# An antibody against a Nosema phosphohydrolase

A histidine on one of the target's helices has a heavy-chain loop gathered around it: in the starting design, a serine, a glycine and a tyrosine all reach this residue. The target is diphosphoinositol polyphosphate phosphohydrolase 1 from Nosema, and the binder is an antibody Fv. None of these binders has been made or assayed, so every structure and binding effect here is a computed prediction.

Target sequence: MSKTTKAGTIPVYGKDVILVQSIRHPGRLVLPKGKIKKGENPLDAAKRETLEETGAIGTIDPTVVFYNDSTVYYLMRVDKLLKNYDEKDERHRQQMKFDHVEDSLRVQDKIKRIVRDTKKHLE

Starting design: VH: EVKLEESGGGLVQPGGSMKLSCAASGFTSGIYQVDWVRQSPEKGLEWVAEIYNEGDEYAIHYAESVKGRFTVSRDDSKSSVYLQMNSLRAEDTGIYYCSGNEQRYWGQGTLVTVSA VL: QVVLTQSPGIMSASPGEKVTITCSASSSVYDIYWFQQKPGTSPKLWIYSTSNLISGVPARFRGSGSGTSYSLTISRMEAEDAATYYCQQVQKRQLTFGGGTKLEIK

Backbone model:
Amino acid sequence: MSKTTKAGTIPVYGKDVILVQSIRHPGRLVLPKGKIKKGENPLDAAKRETLEETGAIGTIDPTVVFYNDSTVYYLMRVDKLLKNYDEKDERHRQQMKFDHVEDSLRVQDKIKRIVRDTKKHLE
Amino acid sequence: EVKLEESGGGLVQPGGSMKLSCAASGFTSGIYQVDWVRQSPEKGLEWVAEIYNEGDEYAIHYAESVKGRFTVSRDDSKSSVYLQMNSLRAEDTGIYYCSGNEQRYWGQGTLVTVSA
Amino acid sequence: QVVLTQSPGIMSASPGEKVTITCSASSSVYDIYWFQQKPGTSPKLWIYSTSNLISGVPARFRGSGSGTSYSLTISRMEAEDAATYYCQQVQKRQLTFGGGTKLEIK
């Protein structure tokens, strides 16, 4: 398996998923993620990056985990979505129904699969 | 059948106002994002504005050329998006399209002519 | 703001010819979208994210490029491909279109 170097979440708020505009590819929507810092565990990195990029605060469900490339993603059940957060002015935060994520041209297939499988766990 | 339909175009004098409507129907999961795009012989296709749905607090962005003069709004109960155009100029003349959900769906357009 | 310059402005091609339409950006962009428009109709999204064909677009179409240089290629021109093609970019919540390339069948 590839070495895990990044951590992120699938932030679920009610019946919606929180996505962000990619800095590297502004036409794409991605799950919040970022580099795991030296000495930081992946869960803490995932929470930190999610807060910085989306303003989402919530609880990680450790039983729902996905790996993609060098990134680990955890399900987060969002309790609060802040209006002001670190990257508010750098990238668009987008709250989308699961069906809209599935149909989006801006979301890569690999991310669609993660979101789809997450939906199954939420029943 | 997914459908977008613009209305409200016509002839208006410079400095006047006009409101365009975009009615949506047939969308199973609704429209999360709408663009207004205009087209003229001189400028070709020109993006005008966008509006997102309630999940993004109806976030709105405008082209610099219309900022301060145009206002986009949305009424989800009527499945409609609106473009209020004020202080109209001759260069605002063109066919105005609404397009939905990452520009995958387009209406037929409505003609706006700004002329004395 | 990014300016997109399409070349050529107008071109003709015979059936079966390879066609290449270019879109140059004034500064580096990450993705280009392409639209097809026929007279009297609205634009149709044709290629998204530089190289991905919209469902139903014939496989003879190809998009490519990076940075400031992008292209739409038709491997074998067909009469139904005669249309005006526009490139578009999205950056910093602004969309811009190229000036268009009118492709005619010879």
């Amino acid at each position: 398996m590839s070495k895990t170097t990044k951590a992120g979440t699938i932030p679920v708020y009610g019946k919606d998923v929180i996505l962000v505009q990619s800095i590297r590819h502004p036409g794409r929507l991605v799950l919040p993620k970022g580099k795991i810092k030296k000495g930081e565990n992946p869960l803490d990195a995932a929470k930190r990056e999610t807060l910085e990029e989306t303003g989402a605060i919530g609880t990680i469900d450790p039983t729902v985990v996905f790996y993609n490339d060098s990134t680990v993603y955890y399900l987060m059940r969002v309790d609060k979505l802040l209006k002001n957060y670190d990257e508010k002015d750098e990238r668009h935060r987008q709250q989308m129904k699961f069906d809209h994520v599935e149909d989006s041209l801006r979301v890569q297939d690999k991310i669609k699969r993660i979101v789809r499988d997450t939906k199954k766990h939420l029943e | 059948e997914v459908k977008l339909e613009e209305s409200g175009g016509g002839l208006v004098q410079p400095g006047g106002s006009m409101k365009l409507s975009c009615a949506a129907s047939g969308f199973t999961s609704g429209i999360y994002q709408v663009d207004w795009v205009r087209q003229s012989p001189e400028k070709g296709l020109e993006w005008v504005a966008e509006i997102y749905n309630e999940g993004d607090e109806y976030a709105i962005h405008y082209a610099e050329s219309v900022k301060g003069r145009f206002t986009v709004s949305r009424d989800d109960s009527k499945s409609s998006v609106y473009l209020q155009m004020n202080s109209l100029r001759a260069e605002d003349t063109g066919i105005y399209y609404c397009s939905g959900n990452e520009q995958r769906y387009w209406g037929q357009g409505t003609l706006v002519t700004v002329s004395a | 703001q990014v300016v997109l310059t399409q070349s050529p402005g107008i071109m003709s091609a015979s059936p079966g010819e390879k066609v290449t339409i270019t879109c140059s950006a004034s500064s580096s962009v990450y993705d280009i979208y392409w639209f097809q428009q026929k007279p009297g109709t609205s634009p149709k999204l044709w290629i998204y994210s530089t190289s991905n064909l919209i469902s139903g677009v014939p496989a003879r179409f190809r998009g490519s490029g990076s940075g400031t240089s992008y292209s739409l290629t038709i491997s074998r021109m067909e009469a139904e491909d005669a249309a005006t093609y526009y490139c578009q970019q999205v950056q910093k919540r602004q969309l811009t279109f190229g000036g268009g390339t009118k492709l005619e069948i010879k």

Numbering runs sequentially along each chain, not by an antibody scheme. Binder residues are marked heavy-chain or light-chain, and all others belong to the target. Each mutant is built from, and compared with, the best design so far, which we call the template.

## The light-chain CDR1 and CDR3 loops

Light-chain Tyr30 lies against the target loop of Arg24, His25 and Pro26. Does p.Tyr30Val lose or gain affinity? Neither, in the prediction: the mutant is about level, and the template stays. Valine gives up Arg24 but keeps His25 and Pro26, which suggests that a small nonpolar side chain does enough here.

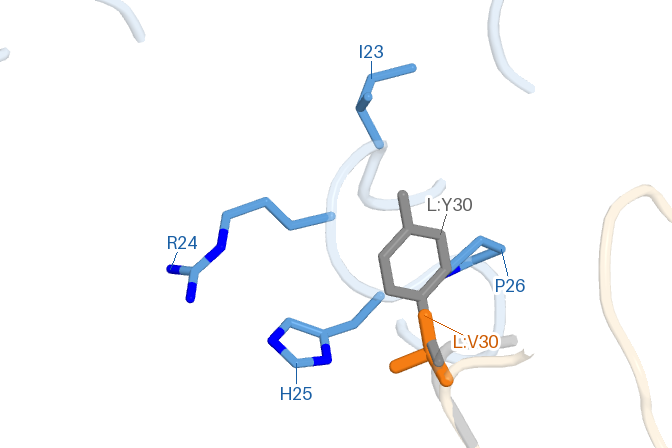
Light-chain p.Tyr30Val beside target Arg24, His25 and Pro26, with the old side chain gray, the new one orange and the target blue. Each close-up shows one of several predicted models, with close polar atoms joined by dashes; a bond that most other predictions lack is treated as absent in the text.

Light-chain Lys92, in CDR3, has no lasting contact with the target. How is binding affected by p.Lys92Phe? Very positively, the prediction says, and this mutant becomes the template. The ring settles against Asp89, Glu90 and Arg91, while light-chain Asp31 gains a salt bridge to Arg28. A rigid aromatic group probably buries surface that the flexible lysine leaves unused, since even charged residues offer nonpolar stems to lean on.

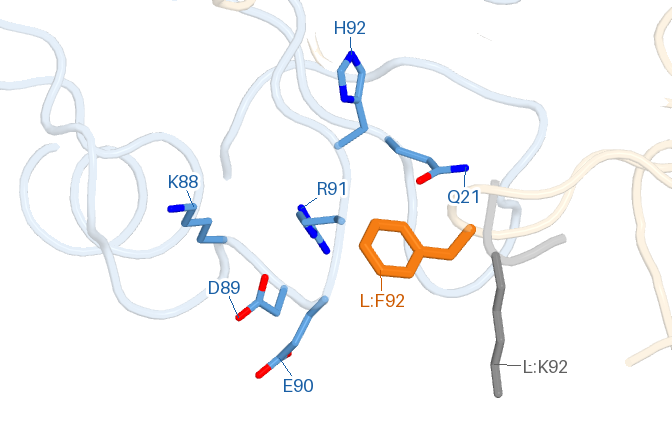
Light-chain p.Lys92Phe with target Asp89, Glu90, Arg91 and His92.

The template now has salt bridges from light-chain Asp31 to Arg28 and from light-chain Arg93 to Asp89. How would you characterise the joint effect of p.Asp31Trp and p.Arg93Lys? Strongly unfavourable: predicted binding suffers badly. Tryptophan touches Gly27, Arg28 and Arg106, the lysine finds no regular partner, and both bridges disappear. New contacts, including a bridge from heavy-chain Glu57 to Lys83, do not compensate. Lost charge pairing is a plausible cause, though we cannot divide the blame between the mutations.

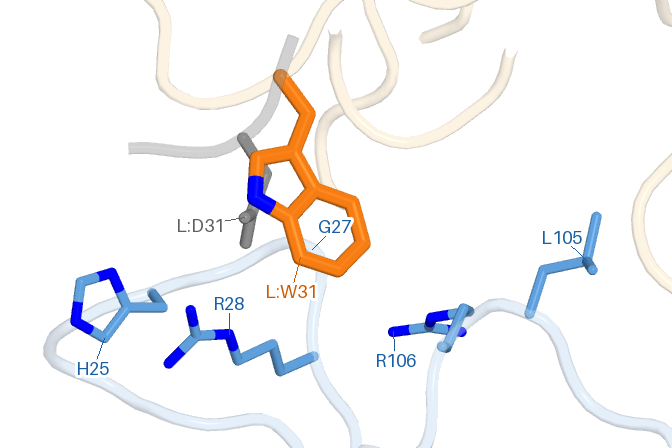
Light-chain p.Asp31Trp with target Gly27, Arg28 and Arg106.

## The heavy-chain CDR1 and CDR2 loops

Heavy-chain Ile31 belongs to the loop around His100 but makes no consistent target contact itself. Does p.Ile31Asp make this a weaker binder? Yes, a far weaker one by prediction, and the mutant cannot be placed reliably on the target. The contacts do not explain this. Perhaps isoleucine supports the loop's shape in a way that a small charged residue cannot.

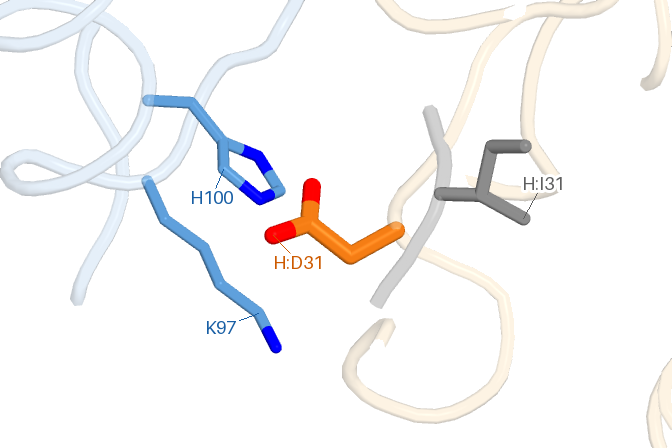
Heavy-chain p.Ile31Asp, laid onto the template's pose, near target Lys97 and His100.

Heavy-chain Tyr32 rests on Met96 and His100, while heavy-chain Gly55 only grazes Gln95. Would p.Tyr32Ala with p.Gly55Asp count as affinity maturation? No, the pair sharply erodes predicted affinity, and no dependable binding arrangement emerges. Alanine removes a ring that covers nonpolar surface, and aspartate may bring a negative charge close to Asp16. Either could be responsible.

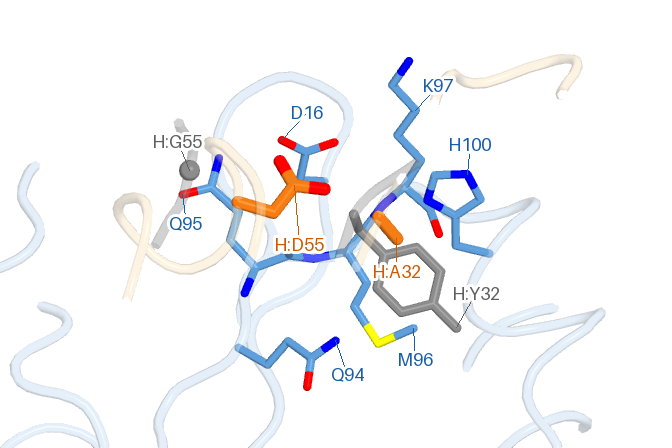
Heavy-chain p.Tyr32Ala and p.Gly55Asp, laid onto the template's pose, with target Asp16, Gln95, Met96 and His100.

## The target loop around Pro26

In the present template, light-chain Tyr30 touches Arg24 and His25. Is affinity gained or lost with p.Tyr30Arg? The model says it is lost. Arginine keeps only His25. Because valine is tolerated without reaching Arg24, that missing contact is unlikely to be the whole reason. More probably, a positive charge is unwelcome beside a loop that already carries Arg24 and Arg28.

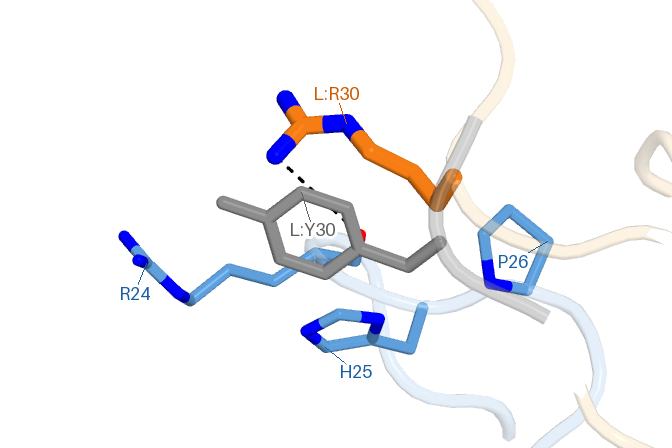
Light-chain p.Tyr30Arg with target Arg24, His25 and Pro26.

Light-chain Val90 sits against Pro26 and Gly27. What does p.Val90Arg do to binding? It has a large negative effect in the prediction. Arginine holds no persistent contact, and although light-chain Tyr30 picks up Pro26, light-chain Asp31 loses its bridge to Arg28 and heavy-chain Tyr52 loses His92. A long, charged side chain seems to fit poorly where compact valine meets the loop, disturbing contacts in both chains.

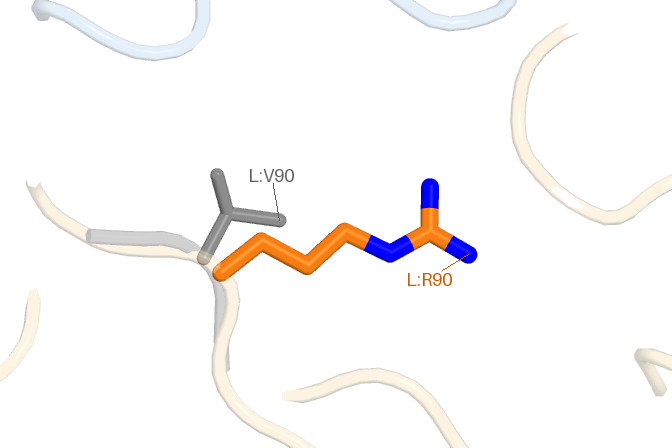
Light-chain p.Val90Arg, with the template laid onto the mutant's pose and no target residue near enough to be drawn.

## The His100 helix and the Gln94 strand

Return to heavy-chain Tyr32, with its ring on Met96 and His100. How should we describe the effect of p.Tyr32Lys alone? As very unfavourable for computed binding. Lysine still reaches His100 but not Met96, and heavy-chain Ser29 loses its backbone hydrogen bond to Lys97, although heavy-chain Glu50 gains a hydrogen bond to His92. The ring probably both covers the methionine and steadies its own loop, jobs that lysine and alanine are poorly shaped to do.

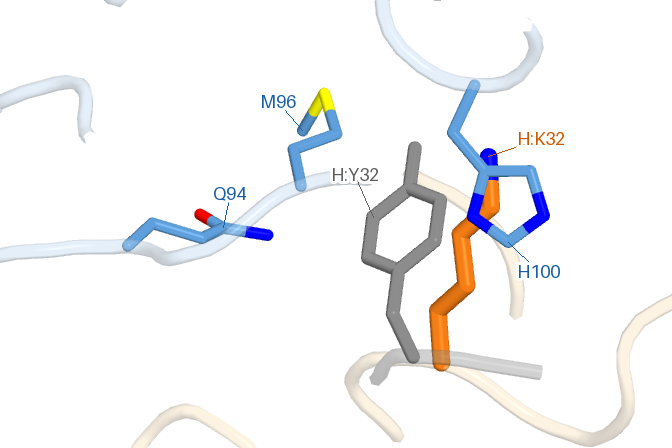
Heavy-chain p.Tyr32Lys with target Gln94, Met96 and His100.

Heavy-chain Asp56 touches His92 and Gln94 and hydrogen-bonds to the backbone of Gln95; light-chain Phe92 leans on Asp89, Glu90 and Arg91. Is the binder weakened by heavy-chain p.Asp56Gln with light-chain p.Phe92His? Yes, it is expected to be much weaker. Glutamine bonds to Gln94 instead of the Gln95 backbone, and the histidine has no stable partner. The pose shifts, heavy-chain Tyr52 leaves His92 and Gln94, and the Arg28 salt bridge goes. Extra length at one position or a more polar ring at the other could lie behind this.

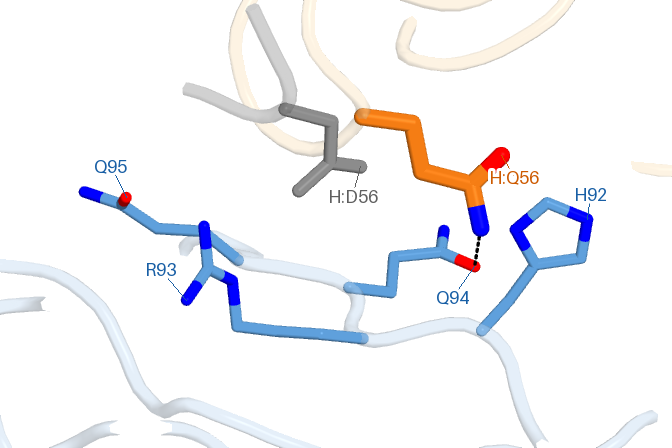
Heavy-chain p.Asp56Gln with target His92, Gln94 and Gln95.

Take those two residues again, with the same template contacts. Does heavy-chain p.Asp56His with light-chain p.Phe92Trp mature affinity? No, modelled affinity falls, though less steeply than with the previous pair. Tryptophan meets Gln21, Arg91 and His92, while the new histidine merely brushes Gln95. Heavy-chain Tyr32 gains Asp103 and heavy-chain Glu50 pairs with Arg106, but heavy-chain Ser29 and Gly30 lose backbone bonds to Lys97 and His100, respectively. That exchange looks costly, although neither mutation is isolated as its cause.

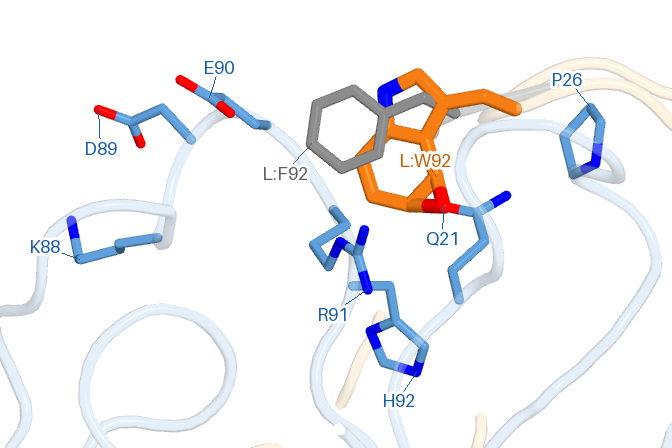
Light-chain p.Phe92Trp with target Gln21, Glu90, Arg91 and His92.

## The three heavy-chain CDRs

Heavy-chain Tyr52 lies on His92 and Gln94. In CDR3, heavy-chain Glu102 hydrogen-bonds to Ser104 and to the backbone of Leu105 and Arg106. Do p.Tyr52Leu and p.Glu102Leu together raise or lower affinity? They lower predicted affinity greatly, leaving no trustworthy model of the complex. A leucine side chain cannot accept hydrogen bonds as glutamate does, and it lacks tyrosine's flat face, so both mutations are suspects.

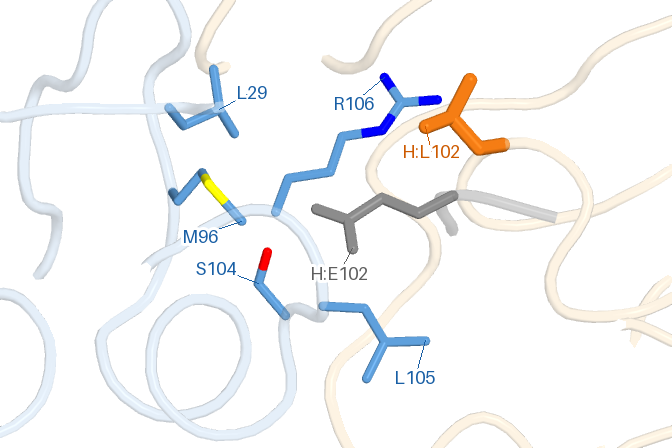
Heavy-chain p.Glu102Leu, laid onto the template's pose, with target Ser104, Leu105 and Arg106.

Heavy-chain Gly30 hydrogen-bonds to His100 through its backbone. How does binding respond to p.Gly30Phe? Very negatively in the calculation, which finds no convincing placement for the mutant. Glycine permits close approach and unusual backbone angles, so a bulky ring may crowd the helix or reshape the loop.

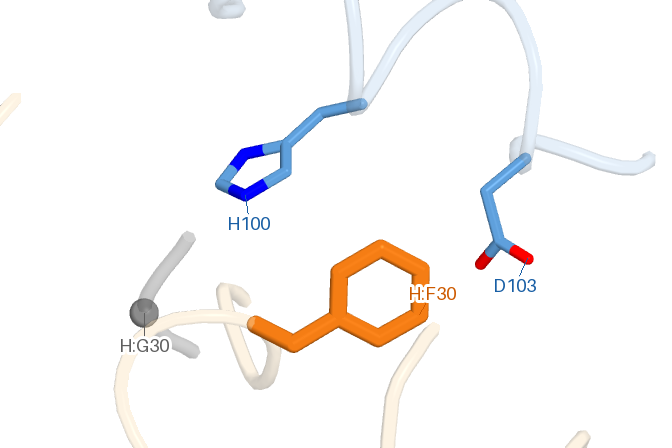
Heavy-chain p.Gly30Phe near target His100 and Asp103.

Heavy-chain Gly55 makes only glancing contact with Gln95. What is the effect of p.Gly55Ser? It is favourable: predicted binding improves, and the mutant becomes the template. Serine rests against Gln95 and hydrogen-bonds to Asp16, while light-chain Tyr30 and Gln91 both gain Pro26. There appears to be room for a small, neutral hydrogen-bond donor, which would suit Asp16 better than the aspartate tried earlier.

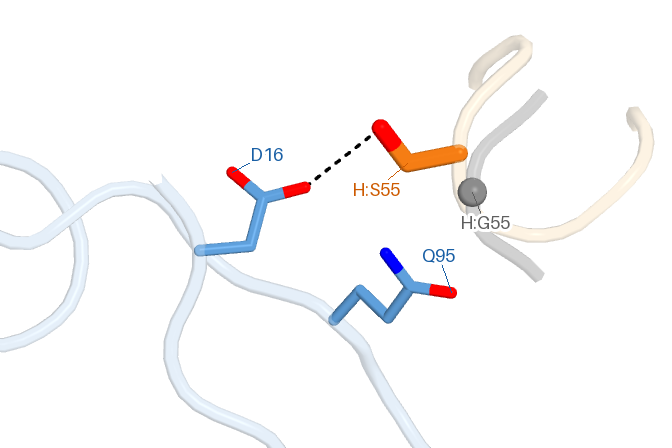
Heavy-chain p.Gly55Ser with target Asp16 and Gln95.

Heavy-chain Asp56 now touches Gln94 and bonds to the Gln95 backbone, while light-chain Leu95 just skims Arg106. Do heavy-chain p.Asp56Asn and light-chain p.Leu95Ile give a weaker binder? Not weaker but stronger, according to the prediction, and both enter the template. Asparagine keeps the backbone bond and lies against Gln95 as well as Gln94. The isoleucine has no regular target contact, and light-chain Phe92 gains Pro26. Keeping aspartate's shape without its charge may help, but the isoleucine could also contribute indirectly.

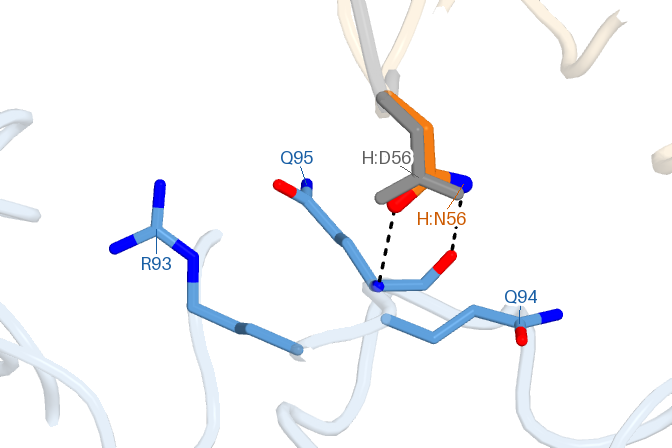
Heavy-chain p.Asp56Asn with target Arg93, Gln94 and Gln95.

Heavy-chain Asn56 thus sits along Gln94 and Gln95, bonded to the latter's backbone. Would p.Asn56Leu be an affinity-maturing change? No, computed affinity drops a long way, and the template stands. Leucine touches His92 and Gln94 but cannot make the hydrogen bond, and heavy-chain Tyr52 loses His92. Since leucine is similar in size to asparagine, polarity is probably what matters. The glutamine and histidine mutants also lack this bond.

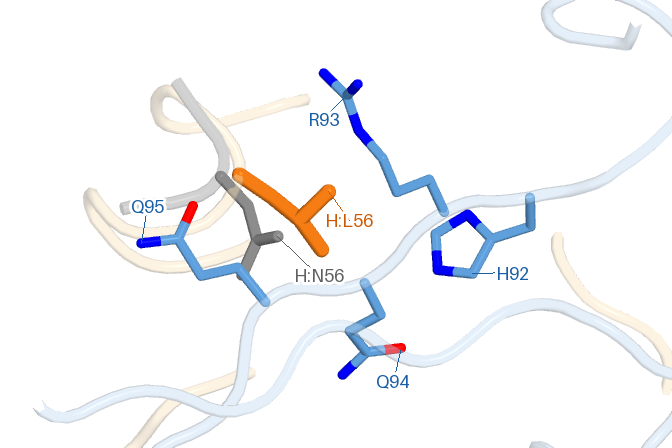
Heavy-chain p.Asn56Leu with target His92, Gln94 and Gln95.

## The whole interface

The best design carries heavy-chain p.Gly55Ser and p.Asp56Asn with light-chain p.Lys92Phe and p.Leu95Ile. It is predicted to bind far better than the starting design, and its interface is modelled with confidence.

Final design: VH: EVKLEESGGGLVQPGGSMKLSCAASGFTSGIYQVDWVRQSPEKGLEWVAEIYNESNEYAIHYAESVKGRFTVSRDDSKSSVYLQMNSLRAEDTGIYYCSGNEQRYWGQGTLVTVSA VL: QVVLTQSPGIMSASPGEKVTITCSASSSVYDIYWFQQKPGTSPKLWIYSTSNLISGVPARFRGSGSGTSYSLTISRMEAEDAATYYCQQVQFRQITFGGGTKLEIK

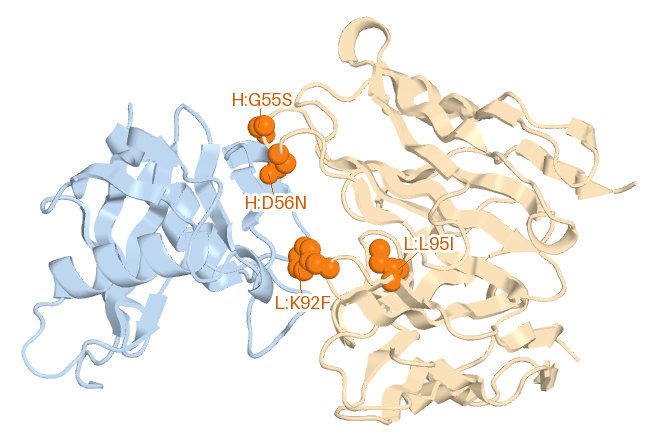
The final complex, with the target pale blue, the binder pale orange and the side chains that differ from the start as orange spheres.

Some contacts move along the way. Heavy-chain Ser55 keeps Gln95 but no longer shows the bond to Asp16, and light-chain Phe92 now lies among Gln21, Pro26, Gly27, Leu29, His92 and Arg106. Those residues therefore deserve more trust than any single account of their partners.

So what does this target want? Around Met96 and His100, the predictions favour an intact heavy-chain CDR1: Ser29 for hydrogen bonds, tiny Gly30, nonpolar Ile31 and aromatic Tyr32. Along Gln94 and Gln95, they favour a small hydroxyl residue at heavy-chain position 55 and a short polar one at 56 that reaches the target backbone. Heavy-chain Tyr52 and Glu102 look worth keeping, though they are only changed together. Heavy-chain Arg104 and light-chain Tyr48 also persist, both beside Leu105, but are never varied.

On the light-chain side, the predictions favour phenylalanine at position 92, the source of the one large gain, along with compact valine at 90 and an acid at 31 to pair with Arg28. Light-chain position 30 accepts tyrosine or valine. They argue against arginine facing the Pro26 loop, against added bulk or charge at the tested heavy-chain CDR1 positions, and against trading a hydrogen bond to the target's backbone for nonpolar contact.